Substitutions in a minibinder against a bacterial DUF86 domain-containing protein

The binder covered a largely helical surface of a bacterial DUF86 domain-containing protein, where nonpolar side chains lay among charged and polar ones. It was a 64-residue minibinder with three helices. All structures and effects reported here came from a structural model and, though plausible, were not verified by experiment.

Target sequence: MMPVDKERLILLIGKIDESLNILKKIMEDGESLLKDPVRMGSVKYYLIVAIEACIDICNHIVAKEHLGTPDSYSGCFDILQKFSIIDEHLAAKMTSMAKFRNLLVHLYWKVDDYRVYEILQKNLQDFKEFIKQVSSKYLINDH

Starting binder sequence: QKKKELLEEAKRKYERYMAREVKRNEGINNPWFEVFARDLGLYLPELMEDGSEEEYEAFIDLLQ

Here is the predicted structure of the unmutated complex.
Amino acid sequence: MMPVDKERLILLIGKIDESLNILKKIMEDGESLLKDPVRMGSVKYYLIVAIEACIDICNHIVAKEHLGTPDSYSGCFDILQKFSIIDEHLAAKMTSMAKFRNLLVHLYWKVDDYRVYEILQKNLQDFKEFIKQVSSKYLINDH
Amino acid sequence: QKKKELLEEAKRKYERYMAREVKRNEGINNPWFEVFARDLGLYLPELMEDGSEEEYEAFIDLLQ
Repeated sequence: MMPVDKERLILLIGKIDESLNILKKIMEDGESLLKDPVRMGSVKYYLIVAIEACIDICNHIVAKEHLGTPDSYSGCFDILQKFSIIDEHLAAKMTSMAKFRNLLVHLYWKVDDYRVYEILQKNLQDFKEFIKQVSSKYLINDH
Repeated sequence: QKKKELLEEAKRKYERYMAREVKRNEGINNPWFEVFARDLGLYLPELMEDGSEEEYEAFIDLLQ
């Protein structure tokens, strides 16, 4: 049994942070973003990258700690919650985030750009909260 | 007919999925779920009217 790879966690967290920084810069345009299909395409791309990095972190932890087998692409977050690695409210949000990513990938032309914009304004903090809870478990030493 | 039965099964799976997720998200501000549920719900009537087998499989995959 190999322990959780802290350097891989740090790398994946870096991908989330880089994507969030780019999303925040694009958001400086405000609602004019909705009239710019190039920038909206970039928003969707960086959301997918950030969400996939969260799923990769989740699968890495579940695999390295032998916590079980997810029943779906988003099921790993329920396993993290079961073992108290993340809390119940965050697990619900991360599960929905993973399903939203599948919608973007399979049915992107059905996604309402205004709703994507609302997510950018209100819920990018969910990524920060996920990083915080995972980091507190695996990356932060209590001396 | 068989296509109608598959599409009614998709509707039942969607309804069970939504009932579970609405309960799970009770009291939680979760725009990820709201966007997913709204857009998926708009897709279901189109699937019921004109859906192909490929569209049925894509829809079922989204409910995983």

Each mutant was made from the running best, initially the starting binder, and compared with it. Only beneficial mutants were carried forward.

1. Substituting I to Y at position 28 and P to Y at position 31 lowered predicted affinity. Binder loop residue 28 kept its contact with target H89 but lost K93. In helix 2, binder Y31 left target N123 for I119, K122 and a hydrogen bond to E118. This mutant could not separate the two effects.

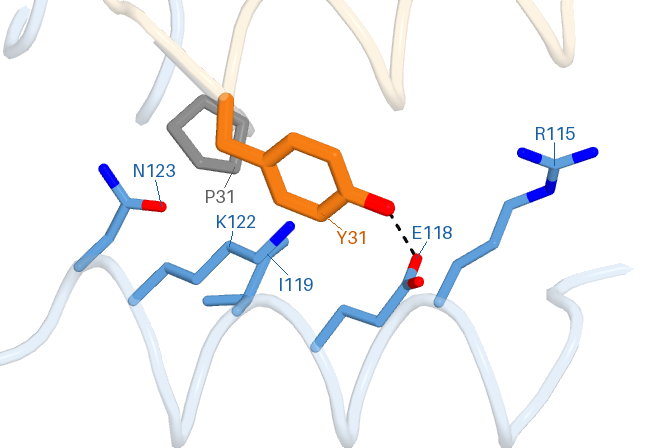
P to Y at position 31 near target E118, I119, K122 and N123, with the old side chain gray, the new one orange and target residues blue. In every panel, a dashed line is a polar contact in that particular model; the text follows the consensus of the predictions, so the two can differ.

2. W to Y at position 32, in helix 2, was predicted to be deleterious. The tryptophan had packed against target S96, M97, F100, I119, N123 and F127 and hydrogen-bonded to D126. Tyrosine bonded to the N123 backbone instead and lost F127 and D126, suggesting that the smaller ring filled this largely nonpolar pocket less well.

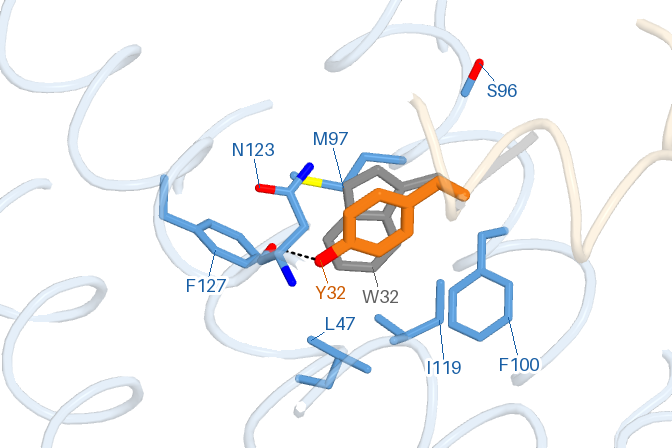
W to Y at position 32 among target M97, F100, I119 and F127.

3. Predicted affinity was lower with R to E at position 24, in helix 1. The arginine had formed a salt bridge with target D78 and rested against A92. Glutamate could not be placed reliably, but an acid would be unable to preserve that ion pair.

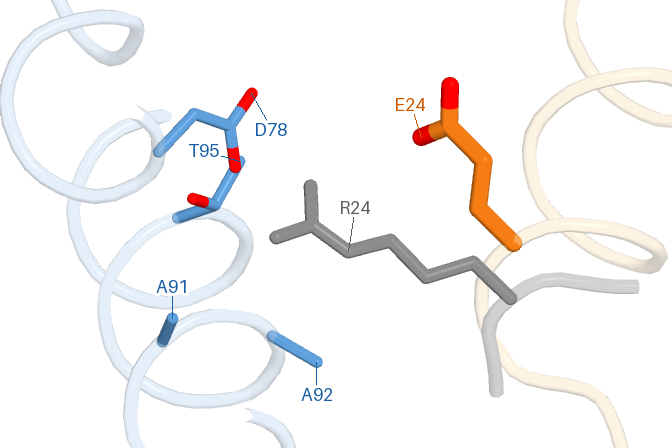
R to E at position 24 near target D78 and A92.

4. On its own, P to Y at position 31 was predicted to be neutral. The tyrosine again exchanged target N123 for I119 and a hydrogen bond to E118. Its tolerance here implicated the position 28 substitution in the first mutant's decline.

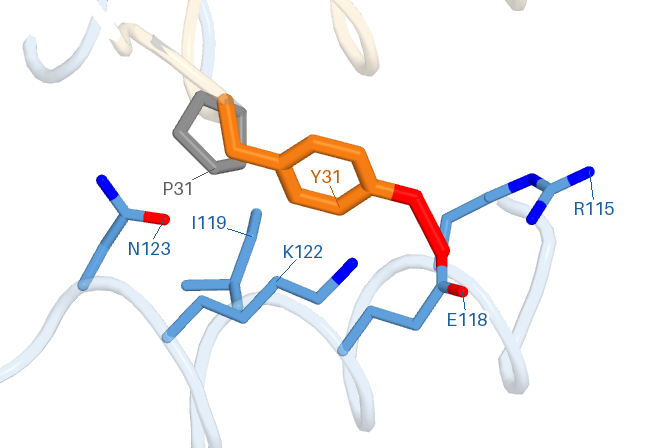
P to Y at position 31 beside target E118, I119 and N123.

5. Combining W to R at position 32 with F to S at position 33 gave much lower predicted affinity. Neither new residue had a well-defined placement. Binder F33 had only grazed target S96, so putting a charge in place of the pocket-filling tryptophan was the likelier cause, although it was not isolated.

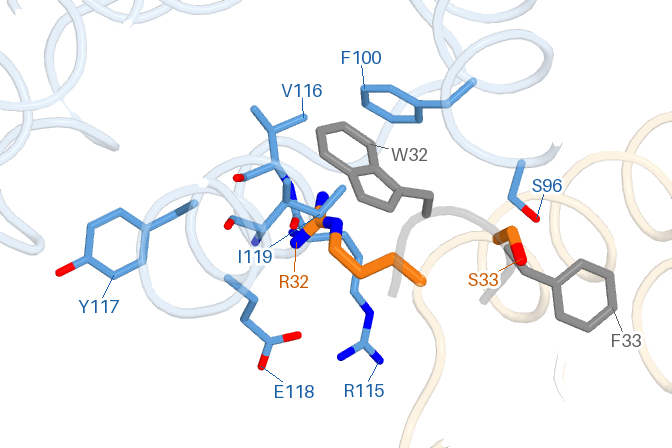
W to R at position 32 and F to S at position 33, overlaid on the earlier design's pose, near target S96, F100 and I119.

6. F to M at position 36, together with L to Q at position 62, left predicted affinity essentially unchanged. Binder residue 36, in helix 2, kept target K99 but lost L103. Residue 62, in helix 3, retained target L103 and traded packing against N102 for hydrogen bonds with K99. Gains and losses may have offset each other.

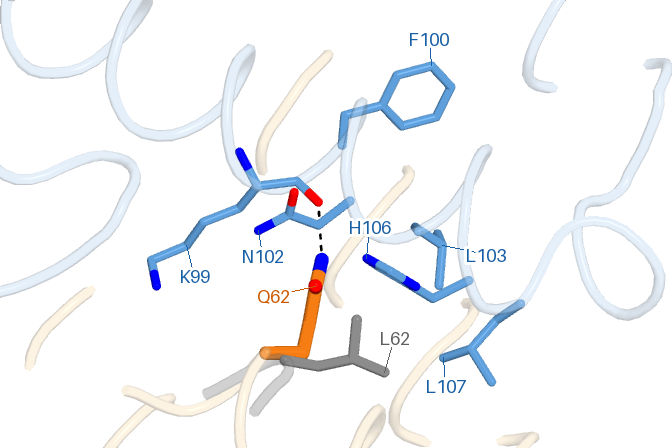
L to Q at position 62 near target K99, N102 and L103.

7. L to I at position 62 was predicted to be beneficial and gave a new running best. Leucine had contacted target N102 and L103, whereas isoleucine packed against N102, H106 and L107 and hydrogen-bonded to N102 through its backbone. The backbone of binder L63 also bonded to target K99. The different branching probably seated the end of helix 3 more snugly.

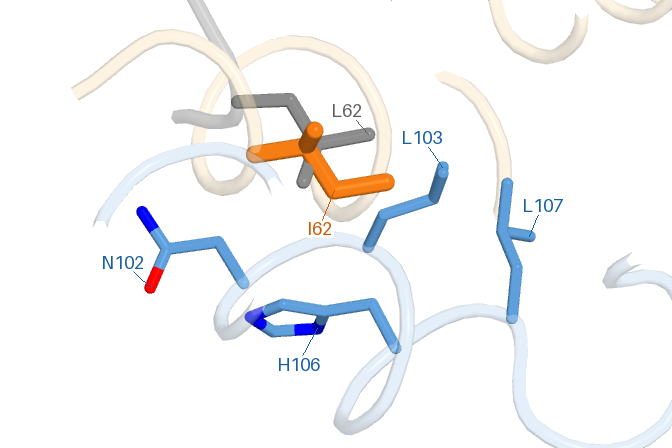
L to I at position 62 against target N102, H106 and L107.

8. Predicted affinity was about the same after Q to N at position 64, the binder's last residue. Its backbone kept a hydrogen bond to target K99 and added one to S72. Bonding through the main chain may explain why shortening the side chain mattered little.

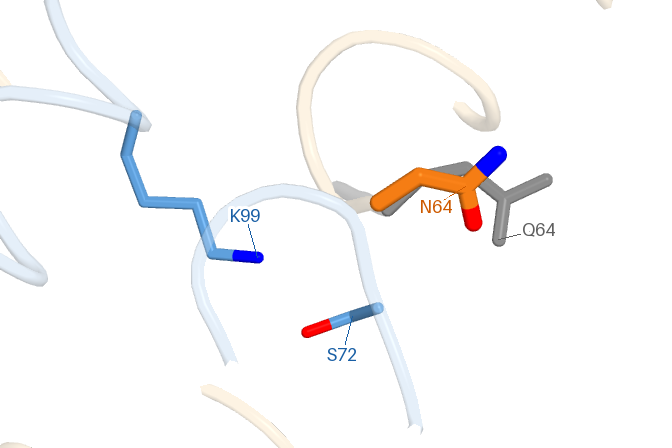
Q to N at position 64 near target S72 and K99.

9. P to L at position 31 was predicted to be neutral. Leucine kept the proline's contact with target N123 and also reached E118 and I119. As with tyrosine, covering more of this surface brought no evident advantage.

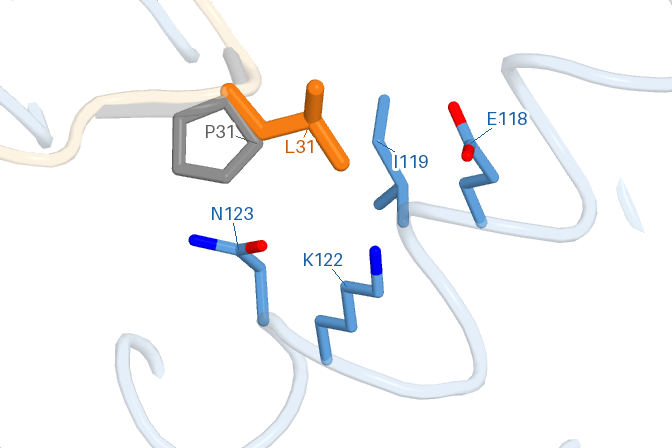
P to L at position 31 beside target E118, I119 and N123.

10. The helix 2 pair V to I at position 35 and Y to W at position 43 had little effect on predicted affinity. Residue 35 still packed against target F100, R115 and I119, and residue 43 against target L107 and K110. Both larger side chains preserved the original chemistry without finding new partners.

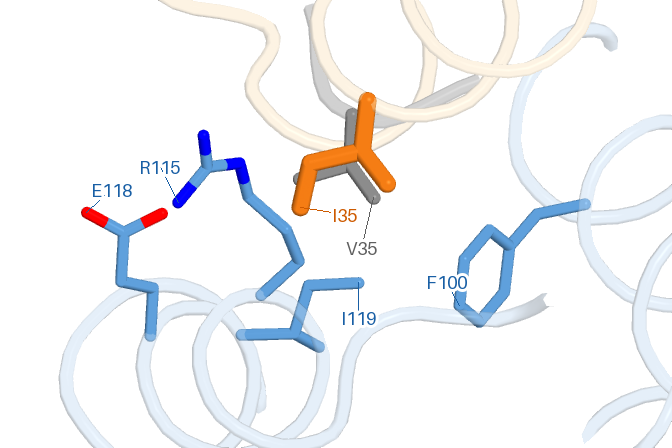
V to I at position 35 against target F100, R115 and I119.

11. R to N at position 24 was predicted to be strongly deleterious. The short, uncharged asparagine lost the salt bridge to target D78 and made only marginal contact with A92. Since glutamate had also been deleterious, the position appeared to need arginine's reach and positive charge.

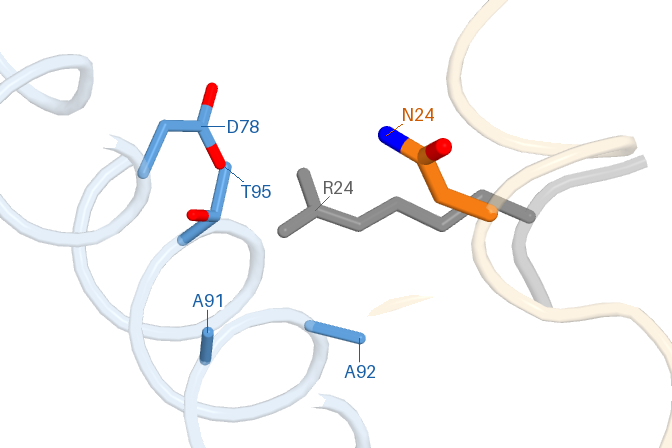
R to N at position 24 near target D78 and A92.

12. With R to E at position 38, in helix 2, predicted affinity hardly moved. The arginine had lain close to the like-charged target R115, and glutamate formed a salt bridge with it. The better charge pairing gave no clear gain, perhaps because water screens surface charges.

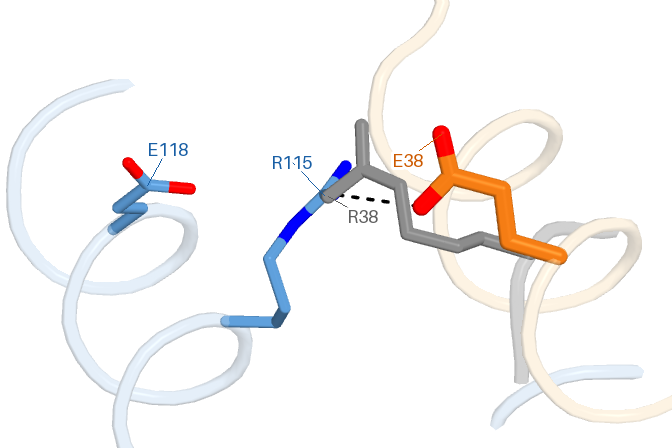
R to E at position 38 beside target R115.

13. I to N at position 28 lowered predicted affinity. The isoleucine's packing against target H89 dwindled to a faint contact, and new contacts from binder D61 to target H106 and binder Q64 to target S74 did not compensate. Together with the tyrosine result, this suggested a preference for a medium-sized aliphatic residue.

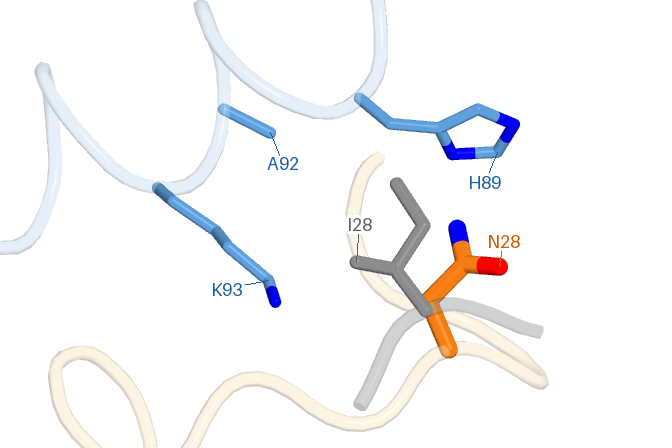
I to N at position 28 near target H89 and K93.

14. Predicted affinity was higher with D to T at position 39, in helix 2, and this mutant became the running best. Threonine kept the aspartate's contact with target L103 and added packing against K110. An uncharged, methyl-bearing side chain probably suited the leucine and the lysine's aliphatic stem better than a carboxylate did.

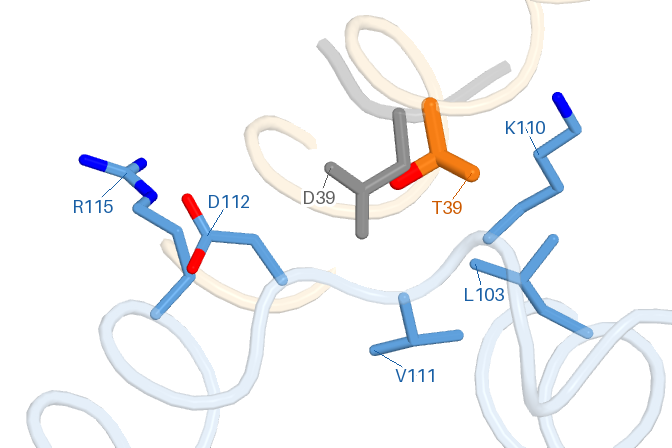
D to T at position 39 against target L103 and K110.

15. R to E at position 38 with E to Q at position 55 was predicted to be beneficial, and both were carried forward. Binder E38 again replaced a like-charge pairing with a salt bridge to target R115, and binder W32 gained contact with target L47. Residue 55, in helix 3, had no persistent target contact in either form. Because the position 38 substitution had been neutral in an earlier background, the gain could not be assigned to either alone.

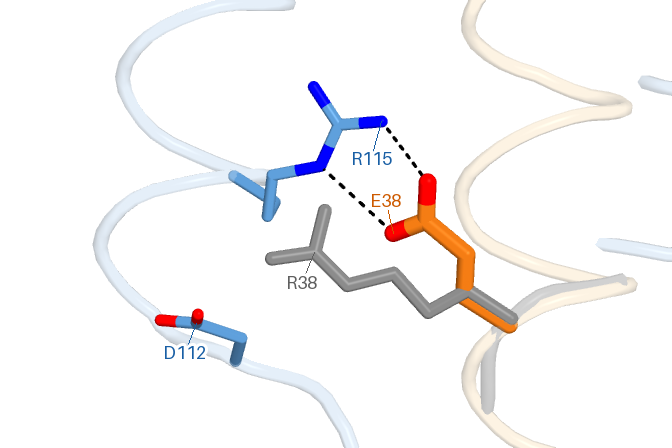
R to E at position 38 near target D112 and R115.

16. Y to W at position 17 and E to Y at position 38 together gave lower predicted affinity. Residue 17, in helix 1, still lay against target K99. Binder Y38 packed against target R115, but the salt bridges to it from binder residues 34 and 38 were lost, as was the contact of binder W32 with target L47. These losses may have outweighed new packing between binder V35 and target I119, though neither substitution was isolated.

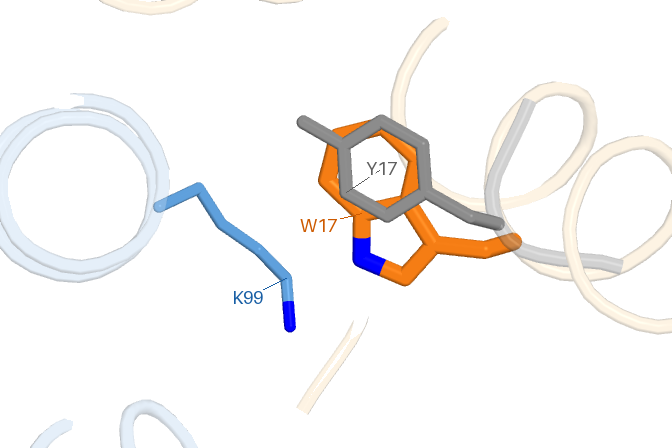
Y to W at position 17 against target K99.

17. The combination of Y to R at position 43 and Q to N at position 64 was predicted to be deleterious. Tyrosine had packed against target L107 and K110, whereas arginine brought a like charge close to K110. Binder W32 also lost target L47. Binder N64 repeated its backbone bonds to target S72 and K99, and its earlier neutrality made position 43 the more probable cause.

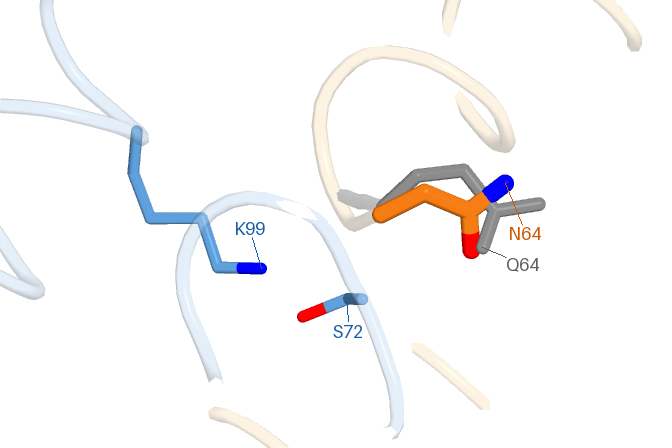
Q to N at position 64 beside target S72 and K99.

18. A to I at position 58, in helix 3, was predicted to be neutral. Isoleucine reached target H106 where alanine had made no lasting contact, but binder W32 lost its contact with target L47. The two changes may have cancelled.

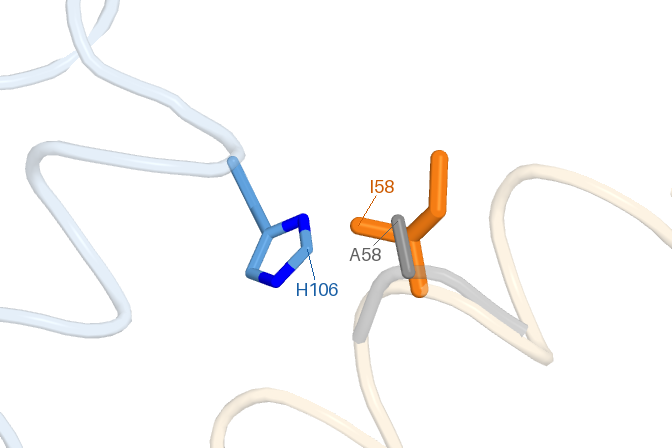
A to I at position 58 near target H106.

The best design overall was the fifteenth mutant, with a confidently modelled interface and much higher predicted affinity than the starting binder. It carried R to E at position 38, D to T at position 39, E to Q at position 55 and L to I at position 62.

Final binder sequence: QKKKELLEEAKRKYERYMAREVKRNEGINNPWFEVFAETLGLYLPELMEDGSEEQYEAFIDILQ

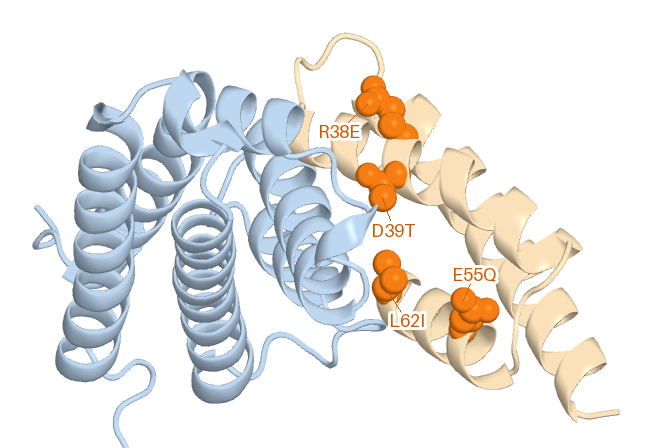
The final complex, with the target pale blue, the binder pale orange and side chains that differ from the start shown as orange spheres.

The predictions favored a binder anchored by tryptophan at position 32, in the pocket lined by target M97, F100, I119 and F127, and by arginine at position 24, paired with target D78. They also favored isoleucine at position 28 against target H89, threonine at 39 against target L103 and K110, and isoleucine at 62 against target N102, H106 and L107. An aromatic residue at 43 suited target L107 and K110, and an acid at 38 complemented target R115, although it gave no gain alone. Binder positions 31, 35 and 64 tolerated the alternatives tried. The predictions argued against a smaller ring or a charge at 32, removing the positive charge at 24, a short polar or bulky aromatic residue at 28, and probably a positive charge facing target K110.